A nanobody against a PqqD family protein

Target, a PqqD family protein from unclassified Theionarchaea: MRLFVVKTGGRTLRVRKEDFGCAILDRDLYVEGNETVYKVLELFSQGKTLEEAIHILAERENASPEEVRKDVLSLIKMFNDFGWFCEFTETEGE

Starting nanobody: QVQLVESGGGLVQAGGSLRLSCAASGYTISSYTAGWYRQAPGKERELVAGIYPGGIIKYYADSVKGRFTISRDNAKNTVYLQMNSLKPEDTAVYYCAAGDGSRTGLQYWGQGTQVTVSS

The site combined a strand segment of the target (L29 to G33), the flanking loop residues D28 and N34, and a helical surface including M78, F79, D81 and F82. The binder's I56, K58, Y60 and D62 formed backbone hydrogen bonds with target N34, E32, Y30 and D28, respectively, while its Y52, S102 and R103 hydrogen-bonded to target D81. Numbering is sequential along each chain, not by an antibody scheme.

All structures and outcomes here were computed rather than measured, and real binding may differ. Each candidate was compared with the reference, the best design up to that point.

1. For Y52L, the predicted change in binding was a large decrease. This CDR2 tyrosine had rested against target M78, D81 and F82 and hydrogen-bonded to D81, whereas leucine reached only M78. Binder S102 and R103 each lost a hydrogen bond to D81 too, suggesting that the tyrosine helped organize its neighbours.

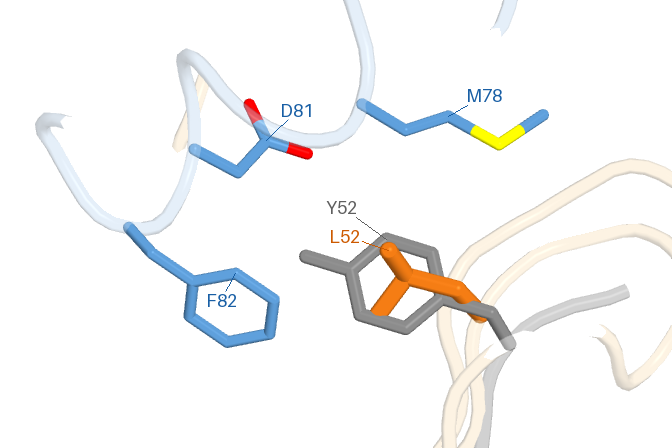
Y52L beside target M78, D81 and F82, with the old side chain gray, the new one orange and target residues blue. Dashes in these pictures mark polar contacts in a single prediction; the text goes by what most predictions agree on, which may be fewer bonds.

2. Once I56V was made, the binder was expected to grip more tightly, and this candidate became the reference. Valine, one carbon smaller, kept both the backbone bond to target N34 and the contact with M78. The contacts therefore did not explain the gain.

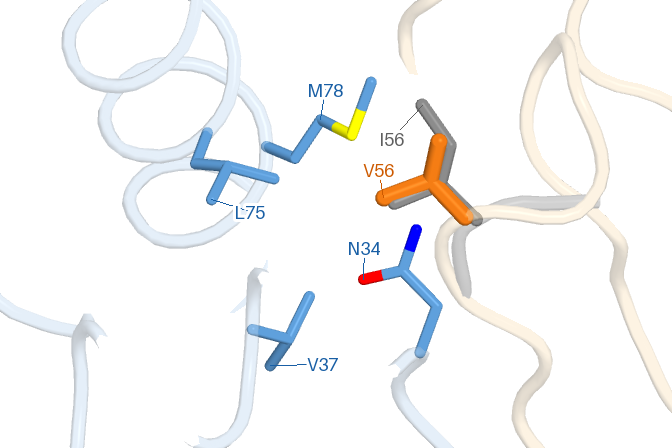
I56V with target N34, V37, L75 and M78.

3. When Y59E was introduced, modelled binding was greatly weakened. The CDR2 tyrosine had lain against target V31 and F82. Glutamate retained only F82, and binder D62 lost its backbone bond to target D28. A charged group was probably ill suited to this nonpolar patch.

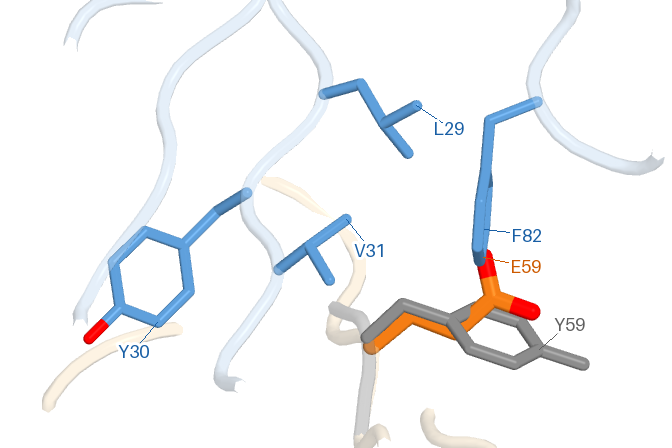
Y59E with target L29, Y30, V31 and F82.

4. Y52I+K58R brought a large decrease in predicted binding. Arginine kept the backbone bond to target E32 and added a salt bridge with it. Isoleucine, like leucine, touched only target M78, and binder R103 lost its hydrogen bonds to D81. The resemblance to the first candidate pointed to position 52, although the swaps were not separated.

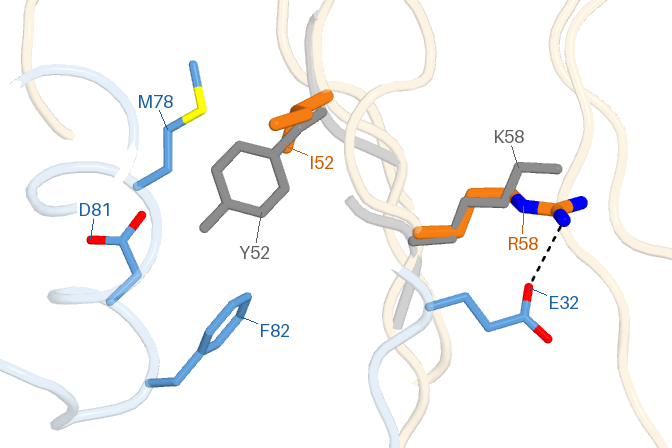
Y52I+K58R with target E32, M78, D81 and F82.

5. With I57V+Y59F+R103M, the expected grip was much looser. The shorter valine no longer reached target F79. Phenylalanine kept target V31 and F82 and added L29, while methionine in CDR3 gave up F82 and one hydrogen bond to D81. Thinner packing against the helix may have mattered, but no single swap could be blamed.

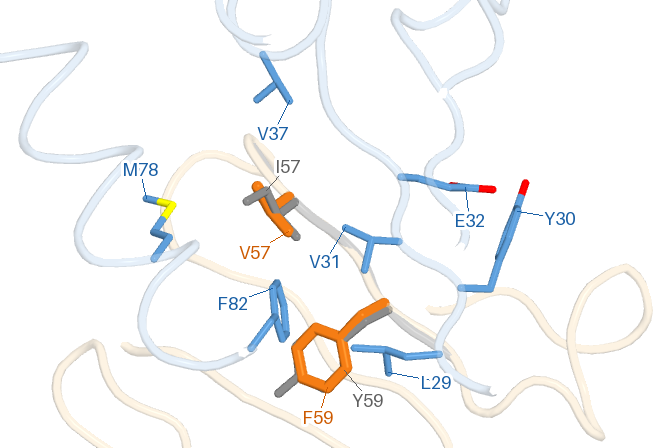
I57V and Y59F with target L29, V31, V37, M78 and F82.

6. Introducing K58E+R103L sharply weakened computed binding. Glutamate preserved the backbone bond to target E32 but placed two negative charges close together. Leucine kept only its backbone's bond to target D81, losing arginine's other contacts with D81 and F82. Both swaps removed a positive charge near an acidic residue, a plausible shared cost.

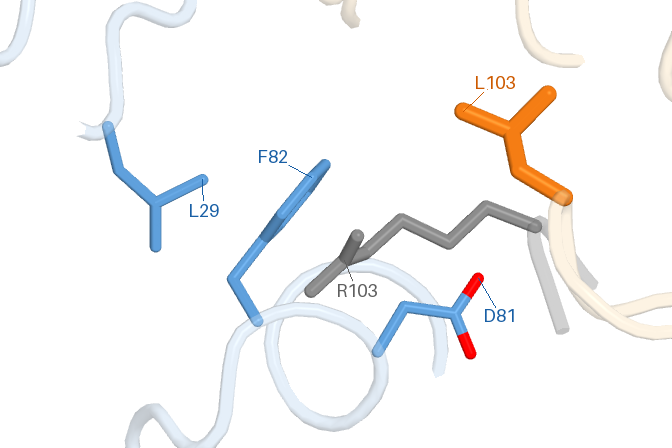
R103L with target L29, D81 and F82.

7. For Y52F+G101R+R103N, predicted binding decreased. Phenylalanine maintained the ring's contacts with target M78, D81 and F82 but had no hydroxyl to bond with D81. Arginine at 101 only grazed D81, as glycine had, and asparagine made no lasting contact. The added charge thus found no firm partner, while existing bonds to D81 disappeared.

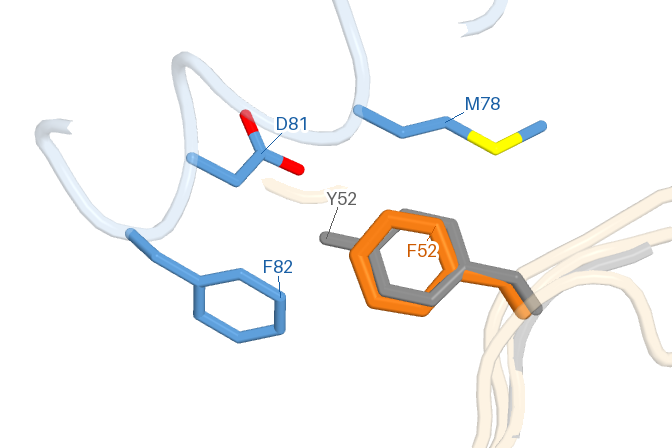
Y52F with target M78, D81 and F82.

8. Once K58Y+R103Q was made, the binder was expected to hold far more loosely. The swaps removed positive side chains beside target E32 and D81, where the original residues had made hydrogen bonds. The candidate could not be placed reliably on the target, so its contacts offered no explanation.

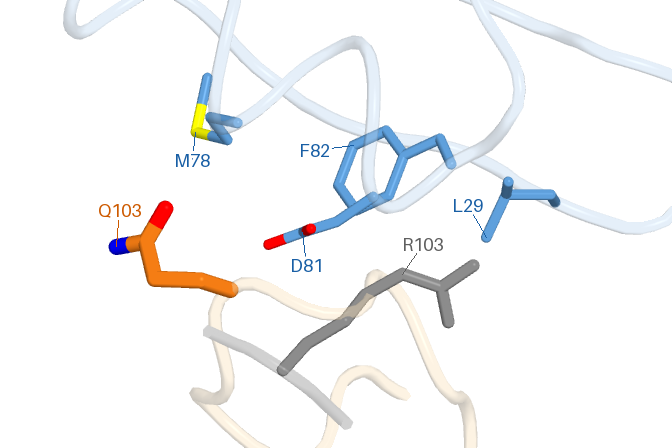
R103Q with target L29, M78, D81 and F82.

9. When Y52M+V56H+I57Y was introduced, modelled binding was severely weakened. All three original residues had touched target M78. Losing one ring while enlarging two neighbours may have spoiled that fit, but the binding geometry was too uncertain to tell.

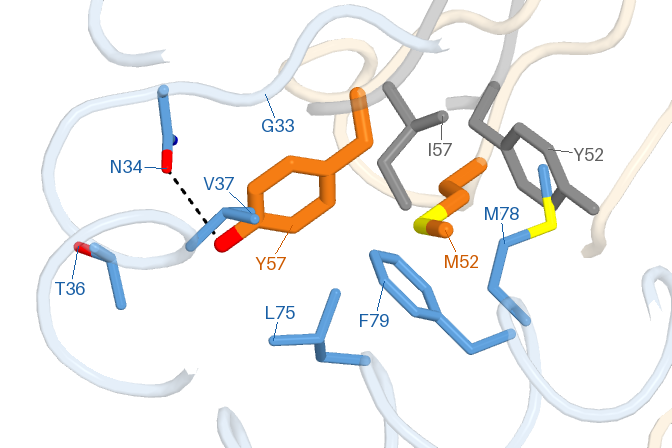
I57Y and Y52M with target N34, V37, L75, M78 and F79.

10. Y52F alone gave a decrease in predicted binding. The ring still met target M78, D81 and F82, but its hydrogen bond to D81 was gone, and binder R103 lost its F82 contact and one bond to D81. This isolated the hydroxyl's value. Since the penalty was smaller than with leucine, the ring apparently contributed as well.

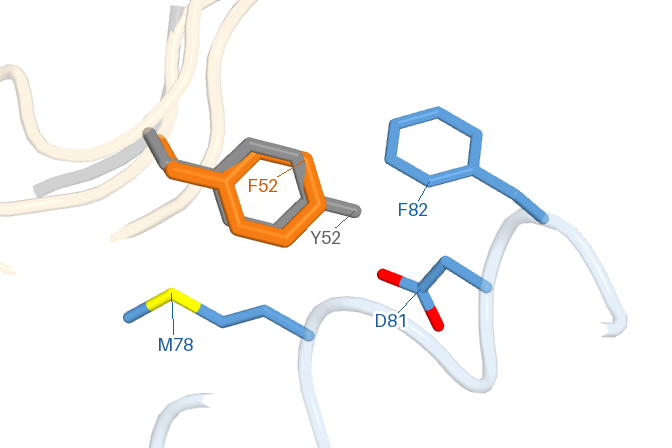
Y52F with target M78, D81 and F82.

11. With I57S+K58I+R103K, the expected grip was far looser. The swaps removed a nonpolar side chain from target M78, F79 and F82, took a positive charge from beside E32, and shortened the basic residue at D81. No dependable arrangement of the complex emerged, leaving the cause open.

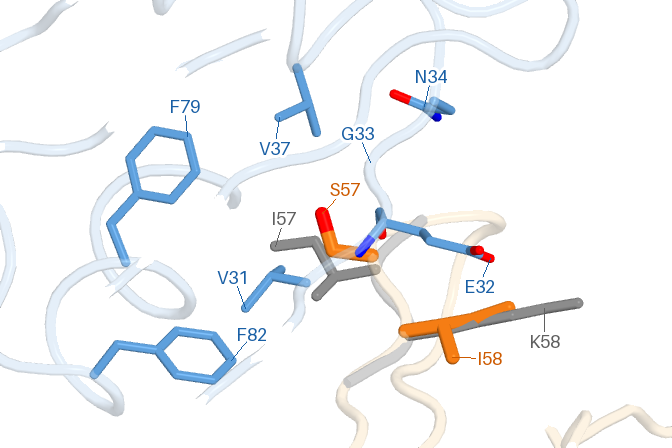
I57S and K58I, laid onto the earlier design's pose, with target V31, E32, V37, F79 and F82.

12. Introducing S31G+T33R improved computed binding, and this candidate became the reference. Neither CDR1 position had made steady contact before, and glycine still made none. Arginine, however, lay against target D81 and formed a salt bridge with it, while binder R103 left D81 for target K77 and N80. The new charge pair was the likeliest source of the gain, though T33R was not tested alone.

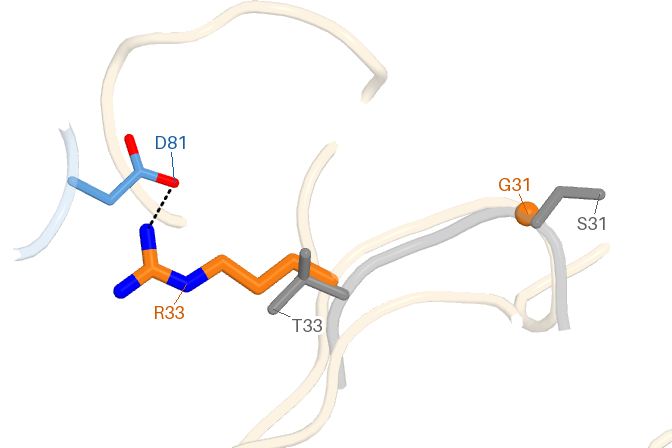
T33R and S31G with target D81.

13. For V56Y+Y59L, the predicted change was a decrease in binding. Tyrosine kept the backbone bond to target N34 and extended its contacts from M78 to T36, V37 and L75. Leucine touched the same target L29, V31 and F82 as the ring it replaced. The contacts did not account for the loss, and touching more of the target was evidently no guarantee of a better fit.

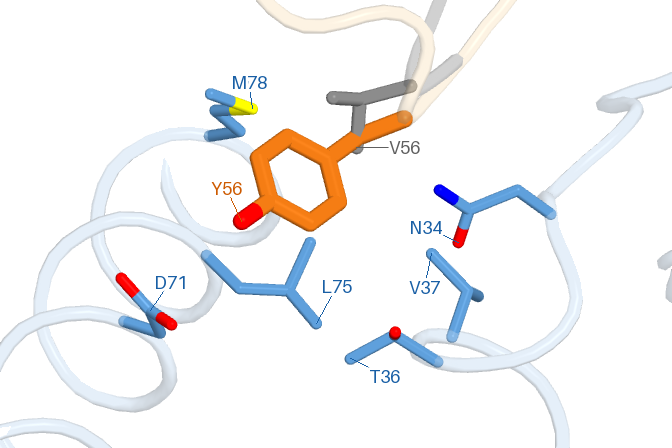
V56Y with target N34, T36, V37, L75 and M78.

14. Once I57S was made, the binder was expected to grip more loosely. Isoleucine had nestled among target M78, F79 and F82. Serine retained only M78, while gaining a hydrogen bond to the backbone of target E32. That bond apparently could not repay the lost hydrophobic packing.

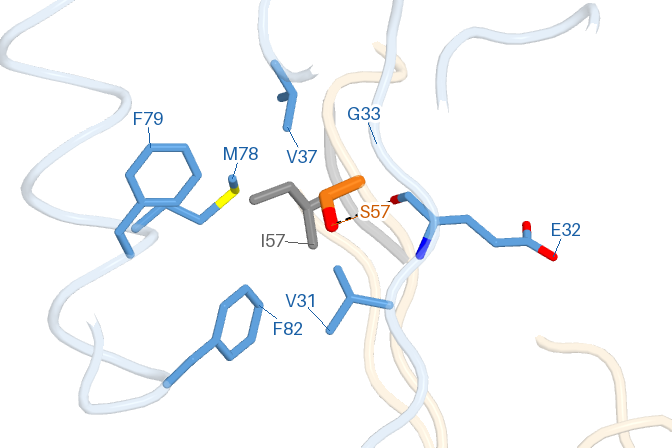
I57S with target E32, M78, F79 and F82.

15. When S102P+R103Y+T104G was introduced, modelled binding improved, and this candidate became the reference. Tyrosine exchanged arginine's hydrogen bond to target N80 for contact with M78, while staying against K77. Glycine bonded through its backbone to target D81, where threonine had made no steady contact, and proline just brushed M78. Together the swaps may have seated CDR3 better on the helix, with one fewer positive charge near K77.

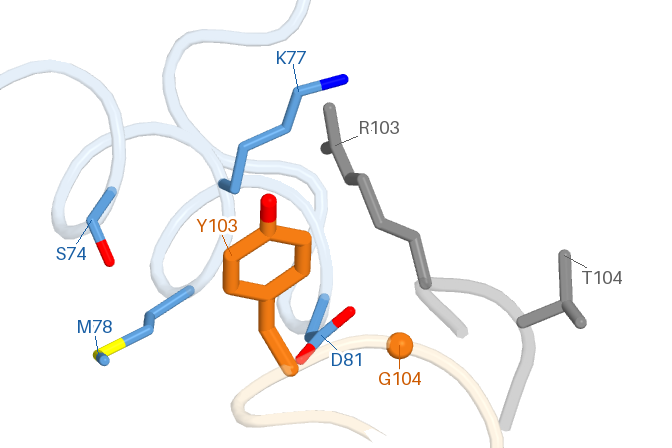
R103Y and T104G, with the old binder laid onto the new pose, beside target S74, K77, M78 and D81.

16. Y59F+G104S produced a decrease in predicted binding. Phenylalanine preserved the contacts with target L29, V31 and F82, but serine lost glycine's backbone bond to D81. Glycine may have permitted a loop shape that other residues disfavor, although a cost from the missing tyrosine hydroxyl could not be excluded.

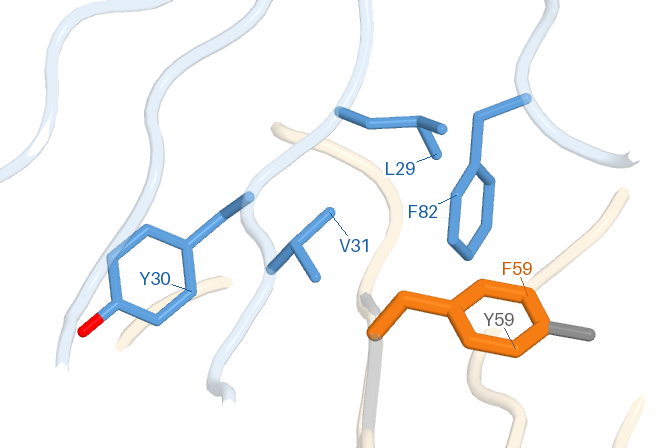
Y59F with target L29, Y30, V31 and F82.

The best design overall was candidate 15, carrying S31G+T33R+I56V+S102P+R103Y+T104G. Its interface was modelled with confidence, and its predicted binding was far better than that of the starting nanobody.

Final nanobody: QVQLVESGGGLVQAGGSLRLSCAASGYTISGYRAGWYRQAPGKERELVAGIYPGGVIKYYADSVKGRFTISRDNAKNTVYLQMNSLKPEDTAVYYCAAGDGPYGGLQYWGQGTQVTVSS

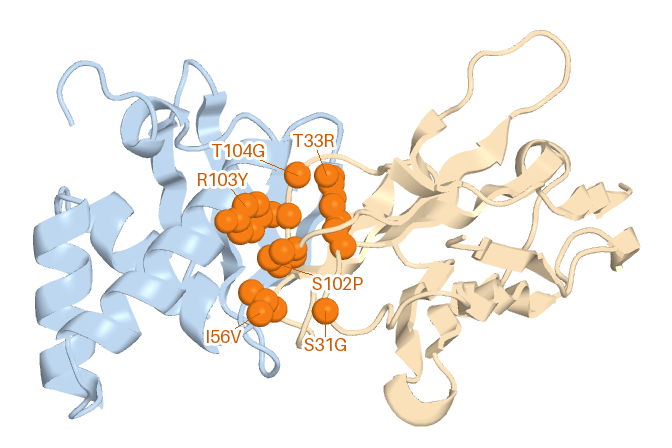
The final complex, with the target pale blue, the binder pale orange and side chains that differ from the start as orange spheres.

The predictions favored a binder that paired its backbone with target Y30, E32 and N34, through positions 60, 58 and 56, and covered the adjoining nonpolar surface. That meant a small valine at 56, isoleucine at 57 against target V37, M78, F79 and F82, and tyrosine at 59 over target L29, V31 and F82. Target D81 was best served by the Y52 hydroxyl, the R33 charge and the G104 backbone, with the binder's Y103 ring lying along target K77 and M78.

The predictions disfavored removing the ring or hydroxyl at 52, putting serine at 57, or placing an acid at 59. Bulk at 56, replacement of K58 (notably by an acid facing target E32) and serine at 104 also appeared only in poorer candidates, but always alongside other swaps, so those cautions were less certain.